A nanobody against class I hydrophobin 3

The target was class I hydrophobin 3 from Pisolithus tinctorius.

Target sequence: GPLSVRDQCNTGTIQCCQQVQQASYYQSAFQEIGLGELLAGVTGQIGTQCSPISVVGASNGAQCNAQTVCCTNTQFNGLINIGCMPINVNA

Starting nanobody, numbered sequentially along the chain: QLQLVESGGGLVQAGGSLRLSCTASGSSDFMGWFRQGPGKEREFVAYIITSGGSTYYADSVKGRFTISRDNAKNTLYLQMNSLKSEDTAVYYCAAFSFTPPGLKKVWGKGTRVTVSS

Here is the predicted structure of the unmutated complex.
């Protein structure tokens, strides 16, 4: 069956993000403001306007009315999350 | 539309201090100061996150410059201490919001800072 939330995000942080986009979506804009290095070598997606949530909260689905993702790196105190992958909360 | 108005630039001697202000007419996800010196590309100086107030500085200004915000006045500040001739530039206030499509950026007109030896 599907992996548990904990299995899907064993080495990252679980985030509830208002926007999740490919790194290319932000490439020129981040380069213009000196943040281009944040995107260098990024695999996965960029989450923005995110709030951290627990494994229990993610599993219940009630803690996030936006996109639930697992992210490997957090910048700007959580404003920008790097290396994000979708989490299947129905599993 | 979001408007940004800078003030506080001027002529100051090396080792001196100056405080820049930027009044914003609306909100954003984060704000910052940038500068463009003679013959150089625009570079970031400092960022402040609107929610929570976390700050981030370029290495060249750490320990000398302080970014802050007055929520009641909706005003961003840059306190510049121990100024050097290398700090001579036009300083720009900027505001950034993550809204589709991508990152919305708003720039002020800039305020000139000249550091004399």
């Amino acid at each position: 069956g599907p992996l548990s939330v904990r299995d899907q995000c064993n080495t990252g942080t679980i985030q509830c993000c208002q926007q999740v986009q490919q790194a290319s979506y932000y490439q020129s804009a981040f380069q213009e403001i000196g943040l281009g290095e944040l995107l260098a070598g990024v695999t996965g997606q960029i989450g923005t306007q995110c709030s951290p949530i627990s494994v229990v909260g993610a599993s219940n689905g009630a803690q996030c009315n936006a996109q639930t993702v697992c992210c490997t790196n957090t910048q700007f105190n959580g404003l920008i999350n790097i290396g994000c992958m979708p989490i299947n909360v129905n599993a | 539309q979001l408007q940004l108005v800078e003030s506080g630039g001027g002529l100051v001697q090396a080792g001196g201090s100056l405080r820049l202000s930027c009044t914003a007419s609306g909100s954003s996800d984060f704000m910052g100061w940038f500068r463009q010196g003679p013959g150089k590309e625009r570079e970031f100086v400092a960022y402040i996150i609107t929610s929570g107030g976390s700050t981030y500085y370029a290495d060249s200004v750490k320990g000398r410059f302080t970014i802050s915000r007055d929520n009641a006045k909706n005003t961003l500040y840059l306190q510049m201490n121990s100024l050097k001739s290398e700090d001579t530039a036009v300083y720009y206030c900027a505001a950034f919001s993550f809204t589709p499509p991508g990152l919305k950026k708003v720039w002020g007109k800039g305020t000139r800072v000249t550091v004399s030896s």

Every structure described here, and every gain, loss or tie in binding, is a computational estimate rather than a measurement.

The first step, D29M, replaced a binder aspartate that lay against target Leu79. In silico, affinity fell far below that of the starting design. The variant could not be placed on the target with confidence, so no particular contact could be blamed.

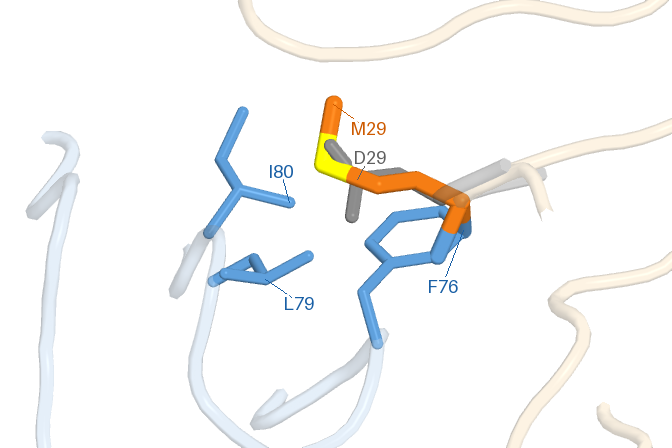
D29M near target Phe76, Leu79 and Ile80, with the old binder laid onto the new pose, the old side chain gray, the new one orange and target residues blue. Throughout, dashed lines are the polar contacts of just the one model drawn; a bond that most other predictions lack is treated as absent in the text.

D29N changed the same aspartate beside target Leu79 to its amide. The variant showed essentially unchanged predicted binding, and the starting design remained the current lead. Asn29 touched target Gln49 instead. A small polar side chain seemed to matter more here than a negative charge.

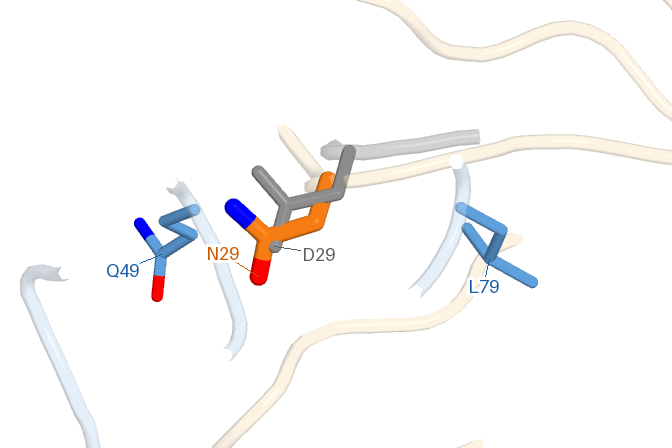
D29N with target Gln49 and Leu79.

F98W enlarged a binder ring nestled among target Tyr26, Phe30, Thr48, Gln49, Leu79 and Ile80. With this swap, computed binding came out far weaker than for the current lead. Tryptophan kept those neighbours and added a backbone hydrogen bond to Gln49, but binder Phe30 lost target Ile33 and Phe76. The larger ring may have fitted only by disturbing the packing nearby.

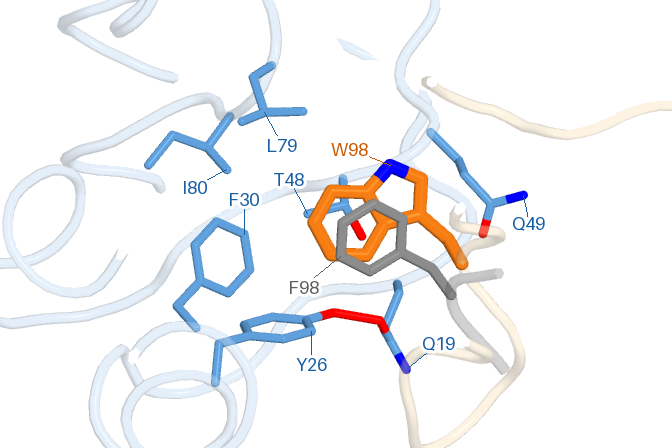
F98W among target Tyr26, Phe30, Thr48, Gln49, Leu79 and Ile80.

P100N replaced a binder proline resting against target Gln19. The model suggested that this left affinity higher than before, and the variant became the current lead. Asn100 kept the contact and added a hydrogen bond to Gln19. Elsewhere, binder Arg42 formed a salt bridge with target Glu32, and binder Ser51 a backbone hydrogen bond with target Asn77. An amide can pair with glutamine as proline cannot, and a freer loop may also have helped the binder settle.

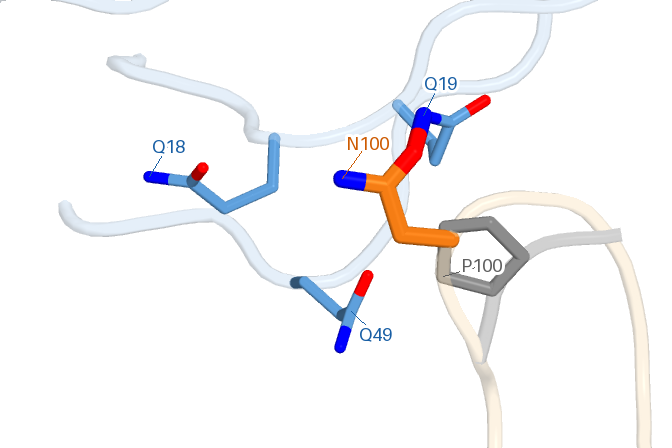
P100N near target Gln18, Gln19 and Gln49, with the old binder laid onto the new pose.

D29M was then tried on this new background, where binder Asp29 still touched target Leu79. With the current lead as the baseline, the swap sharply lowered predicted affinity. Again no reliable pose emerged, leaving the structural cause unclear.

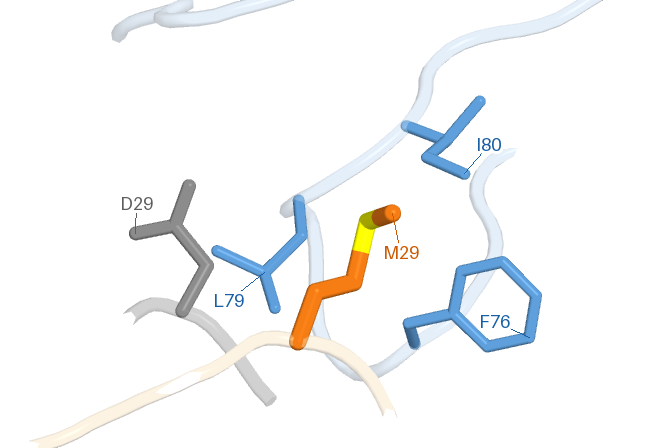
D29M with target Phe76, Leu79 and Ile80.

F96I exchanged a binder ring touching target Ile33 for a branched aliphatic chain. In silico, affinity declined relative to the current lead. Ile96 still reached Ile33, but binder Phe34 shifted from that residue to target Leu35, and the salt bridge from binder Arg42 disappeared. The ring probably helped to hold its neighbours in place.

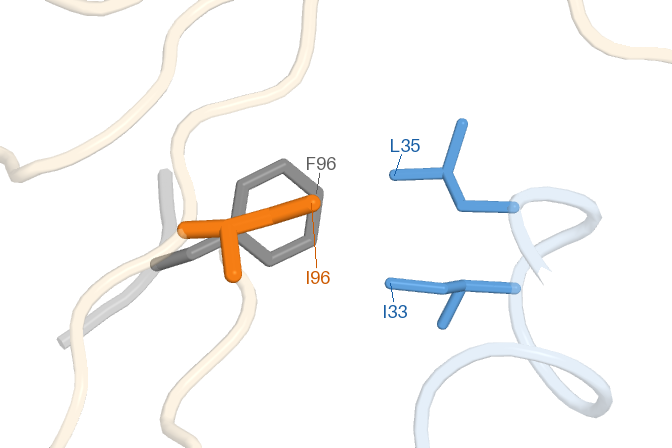
F96I beside target Ile33 and Leu35.

I49T altered a binder isoleucine that contacted target Phe76, Asn77 and Leu79. The variant showed greatly reduced binding in the model. Of those partners, Thr49 retained only Leu79. A hydroxyl was probably a poor match for this largely nonpolar patch, where it would give up water with little in return.

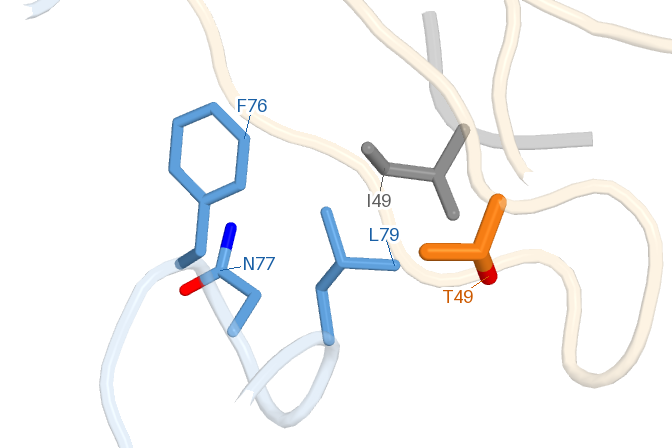
I49T with target Phe76, Asn77 and Leu79.

G102M added a long side chain where the binder's glycine only grazed target Tyr25 and Tyr26. Computed binding came out far weaker than for the current lead. Met102 lay against Tyr25 and made a backbone hydrogen bond to it, but binder Phe30 lost target Leu35 and Phe76. The loop may have needed glycine's small size or flexibility, with the local gains coming at the expense of packing elsewhere.

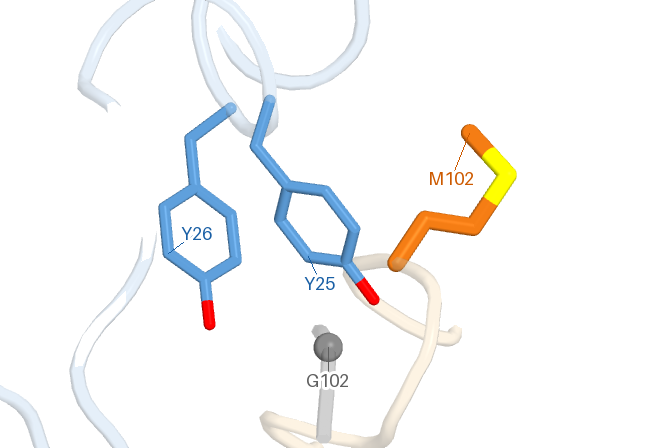
G102M beside target Tyr25 and Tyr26.

I49V shortened the binder isoleucine facing target Phe76, Asn77 and Leu79. The model put affinity slightly higher than before, and the swap joined P100N in the current lead. Val49 gave up Asn77 but held both hydrophobic partners. Valine and threonine are nearly the same size, so their different results suggested that nonpolar character mattered more here than length.

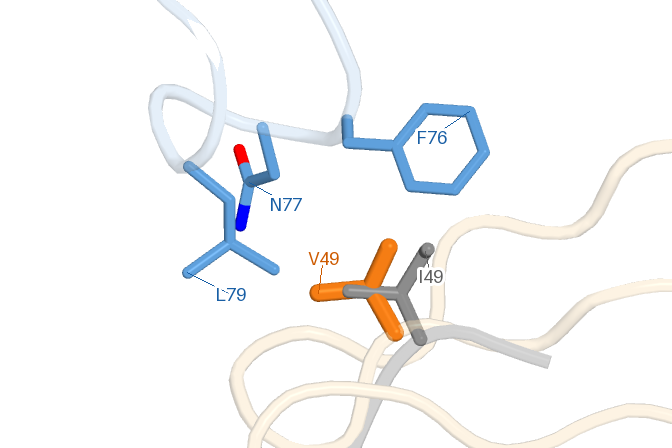
I49V with target Phe76, Asn77 and Leu79.

T99D placed a negative charge where the binder's threonine only brushed target Gln19 and Gln49. Against the current lead, the swap lowered predicted affinity. Asp99 was just as peripheral, but binder Val49 lost target Leu79 and binder Ser51 lost its hydrogen bond to target Asn77, although other contacts formed. The effect was probably indirect, perhaps through the shape of the loop.

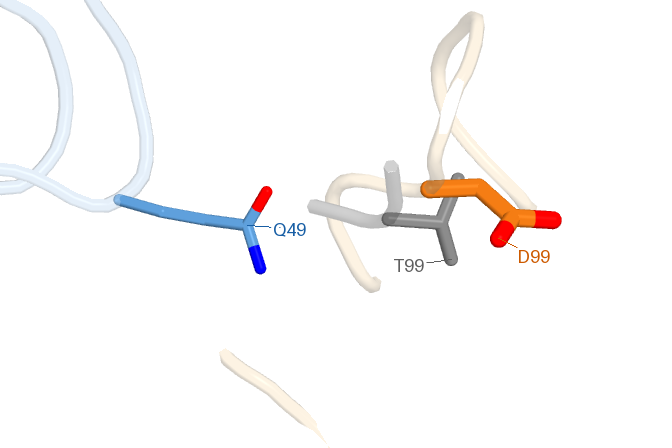
T99D near target Gln49.

Y47M removed a binder tyrosine that touched target Leu35 and Phe76 and hydrogen-bonded to the backbone of target Ile33. In silico, affinity was on par with the current lead, which was retained. Met47 lacked the hydrogen bond but contacted target Leu38 and Phe76, while binder Phe44 picked up Leu35. New hydrophobic contacts apparently made up for those lost.

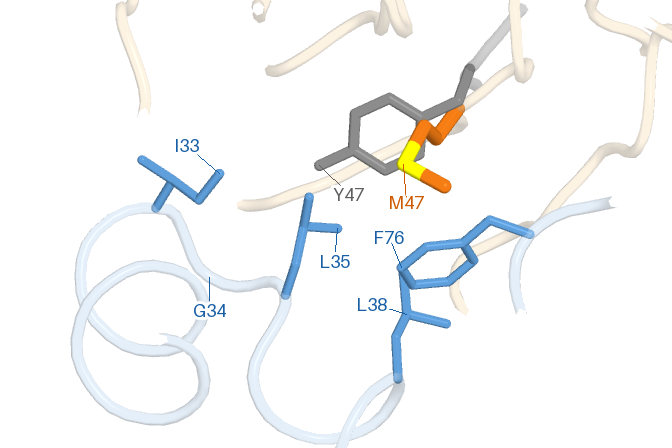
Y47M with target Ile33, Gly34, Leu35, Leu38 and Phe76.

F30W enlarged the binder's Phe30, which sat among target Ile33, Leu35, Phe76 and Leu79. The variant showed reduced predicted binding. Trp30 kept Leu35 and Leu79 and reached the target's own Phe30, but lost Ile33 and Phe76. Binder Tyr47 also lost its hydrogen bond to the target backbone. The indole seemed to fit this hydrophobic cluster less well than a plain phenyl ring.

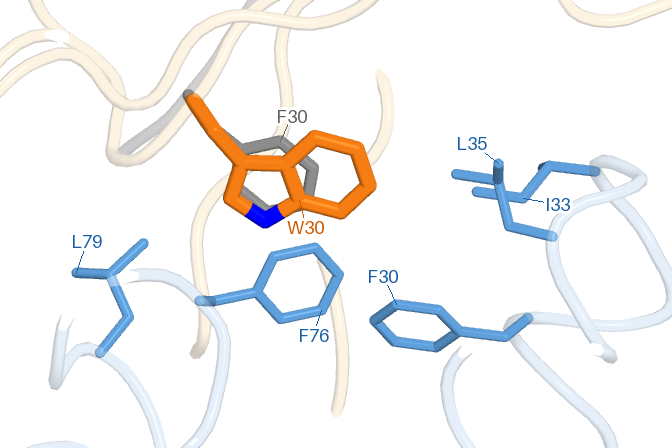
Binder F30W among target Phe30, Ile33, Leu35, Phe76 and Leu79.

F30Y added a hydroxyl to the same binder ring amid target Ile33, Leu35, Phe76 and Leu79. Modelled binding came out far weaker than for the current lead. There was no trustworthy pose from which to read contacts, though a polar group would plausibly be costly to bury in such surroundings.

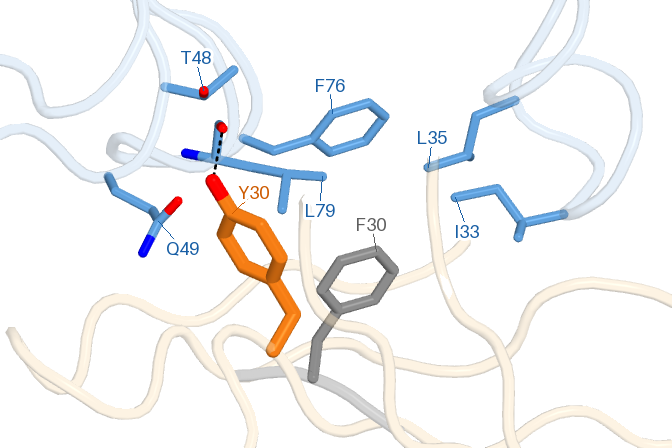
Binder F30Y with target Ile33, Leu35, Thr48, Gln49, Phe76 and Leu79.

P101L replaced a binder proline that leaned on target Gln19. The model suggested that affinity was higher than before, and the swap was carried into the current lead. Leu101 made a backbone hydrogen bond to target Tyr25, and binder Leu103 gained contact with target Ala29. Hydrogen bonds from binder Phe98 to target Gln49 and from binder Asn100 to Gln19 were lost. Removing proline frees a backbone NH and relaxes the chain, which may have let the loop sit better along the target helix.

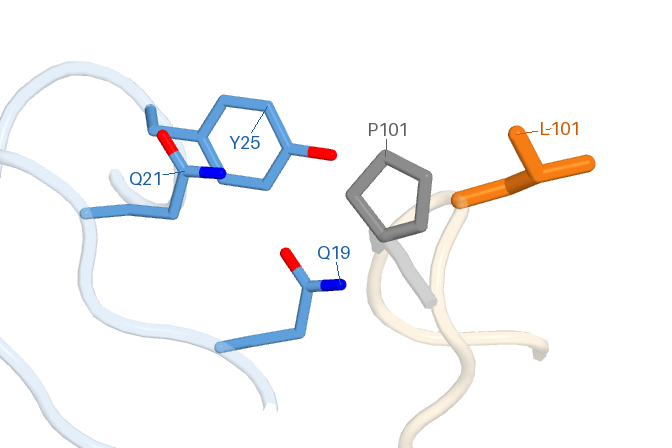
P101L near target Gln19, Gln21 and Tyr25.

T99R put a long, positive side chain in place of the binder threonine at the fringe of target Gln19 and Gln49. Relative to the current lead, it greatly lowered predicted affinity. Arg99 hardly engaged either glutamine and, as with aspartate, binder Val49 lost target Leu79 and binder Ser51 lost its bond to target Asn77. Since both charges fared poorly, the compact, neutral threonine may have been supporting the loop's conformation.

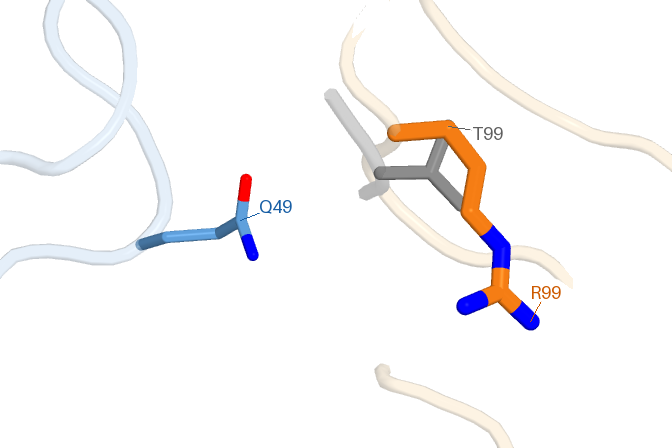
T99R near target Gln49.

K105Y replaced a binder lysine that lay against target Glu32 and formed a salt bridge with it. In silico, affinity roughly matched the current lead, and the swap was not kept. Tyr105 hydrogen-bonded to Glu32 and touched both it and target Ile33, which apparently offset the lost charge pair.

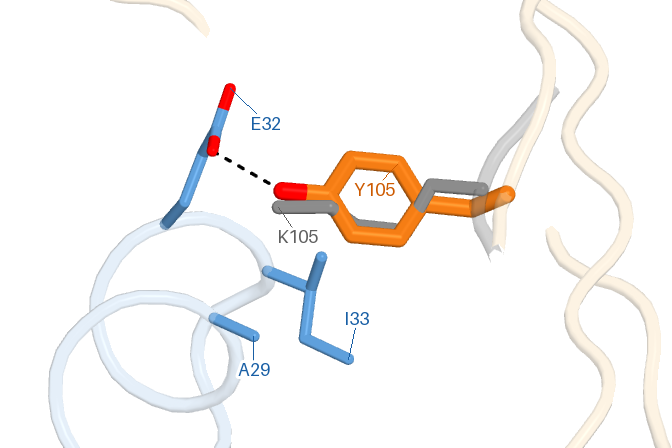
K105Y with target Ala29, Glu32 and Ile33.

F98V shrank the binder residue that spanned target Tyr26, Phe30, Thr48, Leu79 and Ile80. The variant showed much weaker computed binding. Val98 no longer reached target Phe30, though it kept the other partners, and binder Phe30 and Tyr47 lost interactions with target Ile33. Taken with the tryptophan result, this pointed to a pocket sized for phenylalanine.

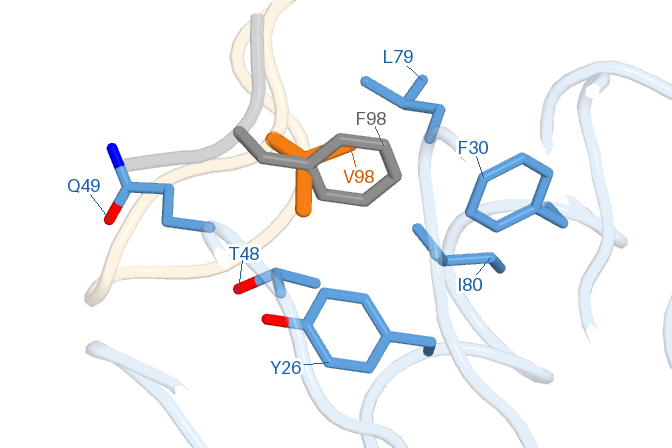
F98V among target Tyr26, Phe30, Thr48, Gln49, Leu79 and Ile80.

D29N was tried again, with binder Asp29 still against target Leu79. Predicted binding came out about equal to that of the current lead, which stayed as it was. This time Asn29 kept Leu79, and binder Asn100 gained a backbone hydrogen bond to target Gln19. The charge at position 29 again appeared dispensable.

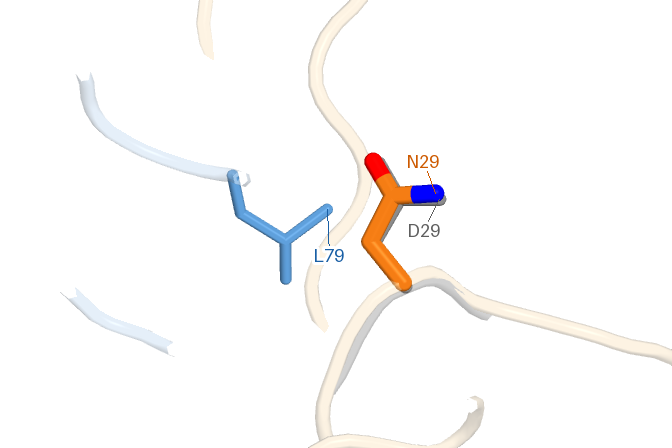
D29N beside target Leu79.

The best design overall was I49V/P100N/P101L. It was predicted to bind far better than the starting nanobody, and its interface was modelled with confidence.

Final sequence: QLQLVESGGGLVQAGGSLRLSCTASGSSDFMGWFRQGPGKEREFVAYIVTSGGSTYYADSVKGRFTISRDNAKNTLYLQMNSLKSEDTAVYYCAAFSFTNLGLKKVWGKGTRVTVSS

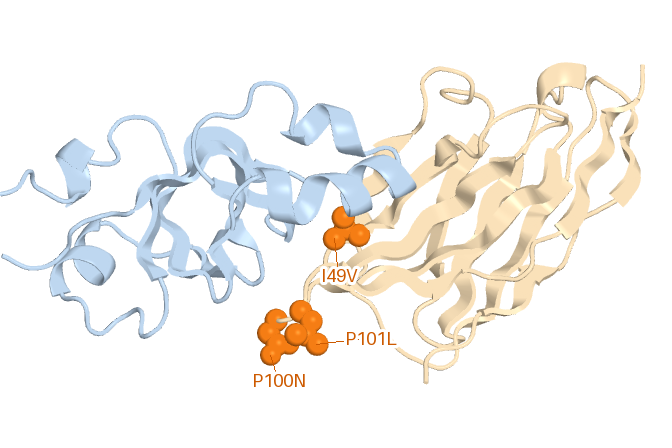
The whole final complex, with the target pale blue, the binder pale orange and the side chains of I49V/P100N/P101L as orange spheres.

The predictions favored a binder that covered the target's hydrophobic surface with closely fitted nonpolar side chains. Binder positions 30 and 98 appeared to carry the interface, the first against target Ile33, Phe76 and Leu79, the second against target Tyr26, Phe30, Thr48, Leu79 and Ile80. Phenylalanine was the best residue tried at both. The model also preferred phenylalanine to isoleucine at binder position 96, and a small, branched, nonpolar residue at 49. In the binder's long loop, it favored asparagine at 100 and leucine at 101 over prolines, with threonine kept at 99 and glycine at 102.

Other binder positions allowed a choice: aspartate or asparagine at 29, tyrosine or methionine at 47, and lysine or tyrosine at 105 as a partner for target Glu32. The predictions argued against a hydroxyl at 30 or 49, tryptophan at 30 or 98, valine at 98, either charge at 99, and methionine at 29 or 102. A new local contact was no assurance of better predicted binding, especially when the surrounding hydrophobic packing shifted with it.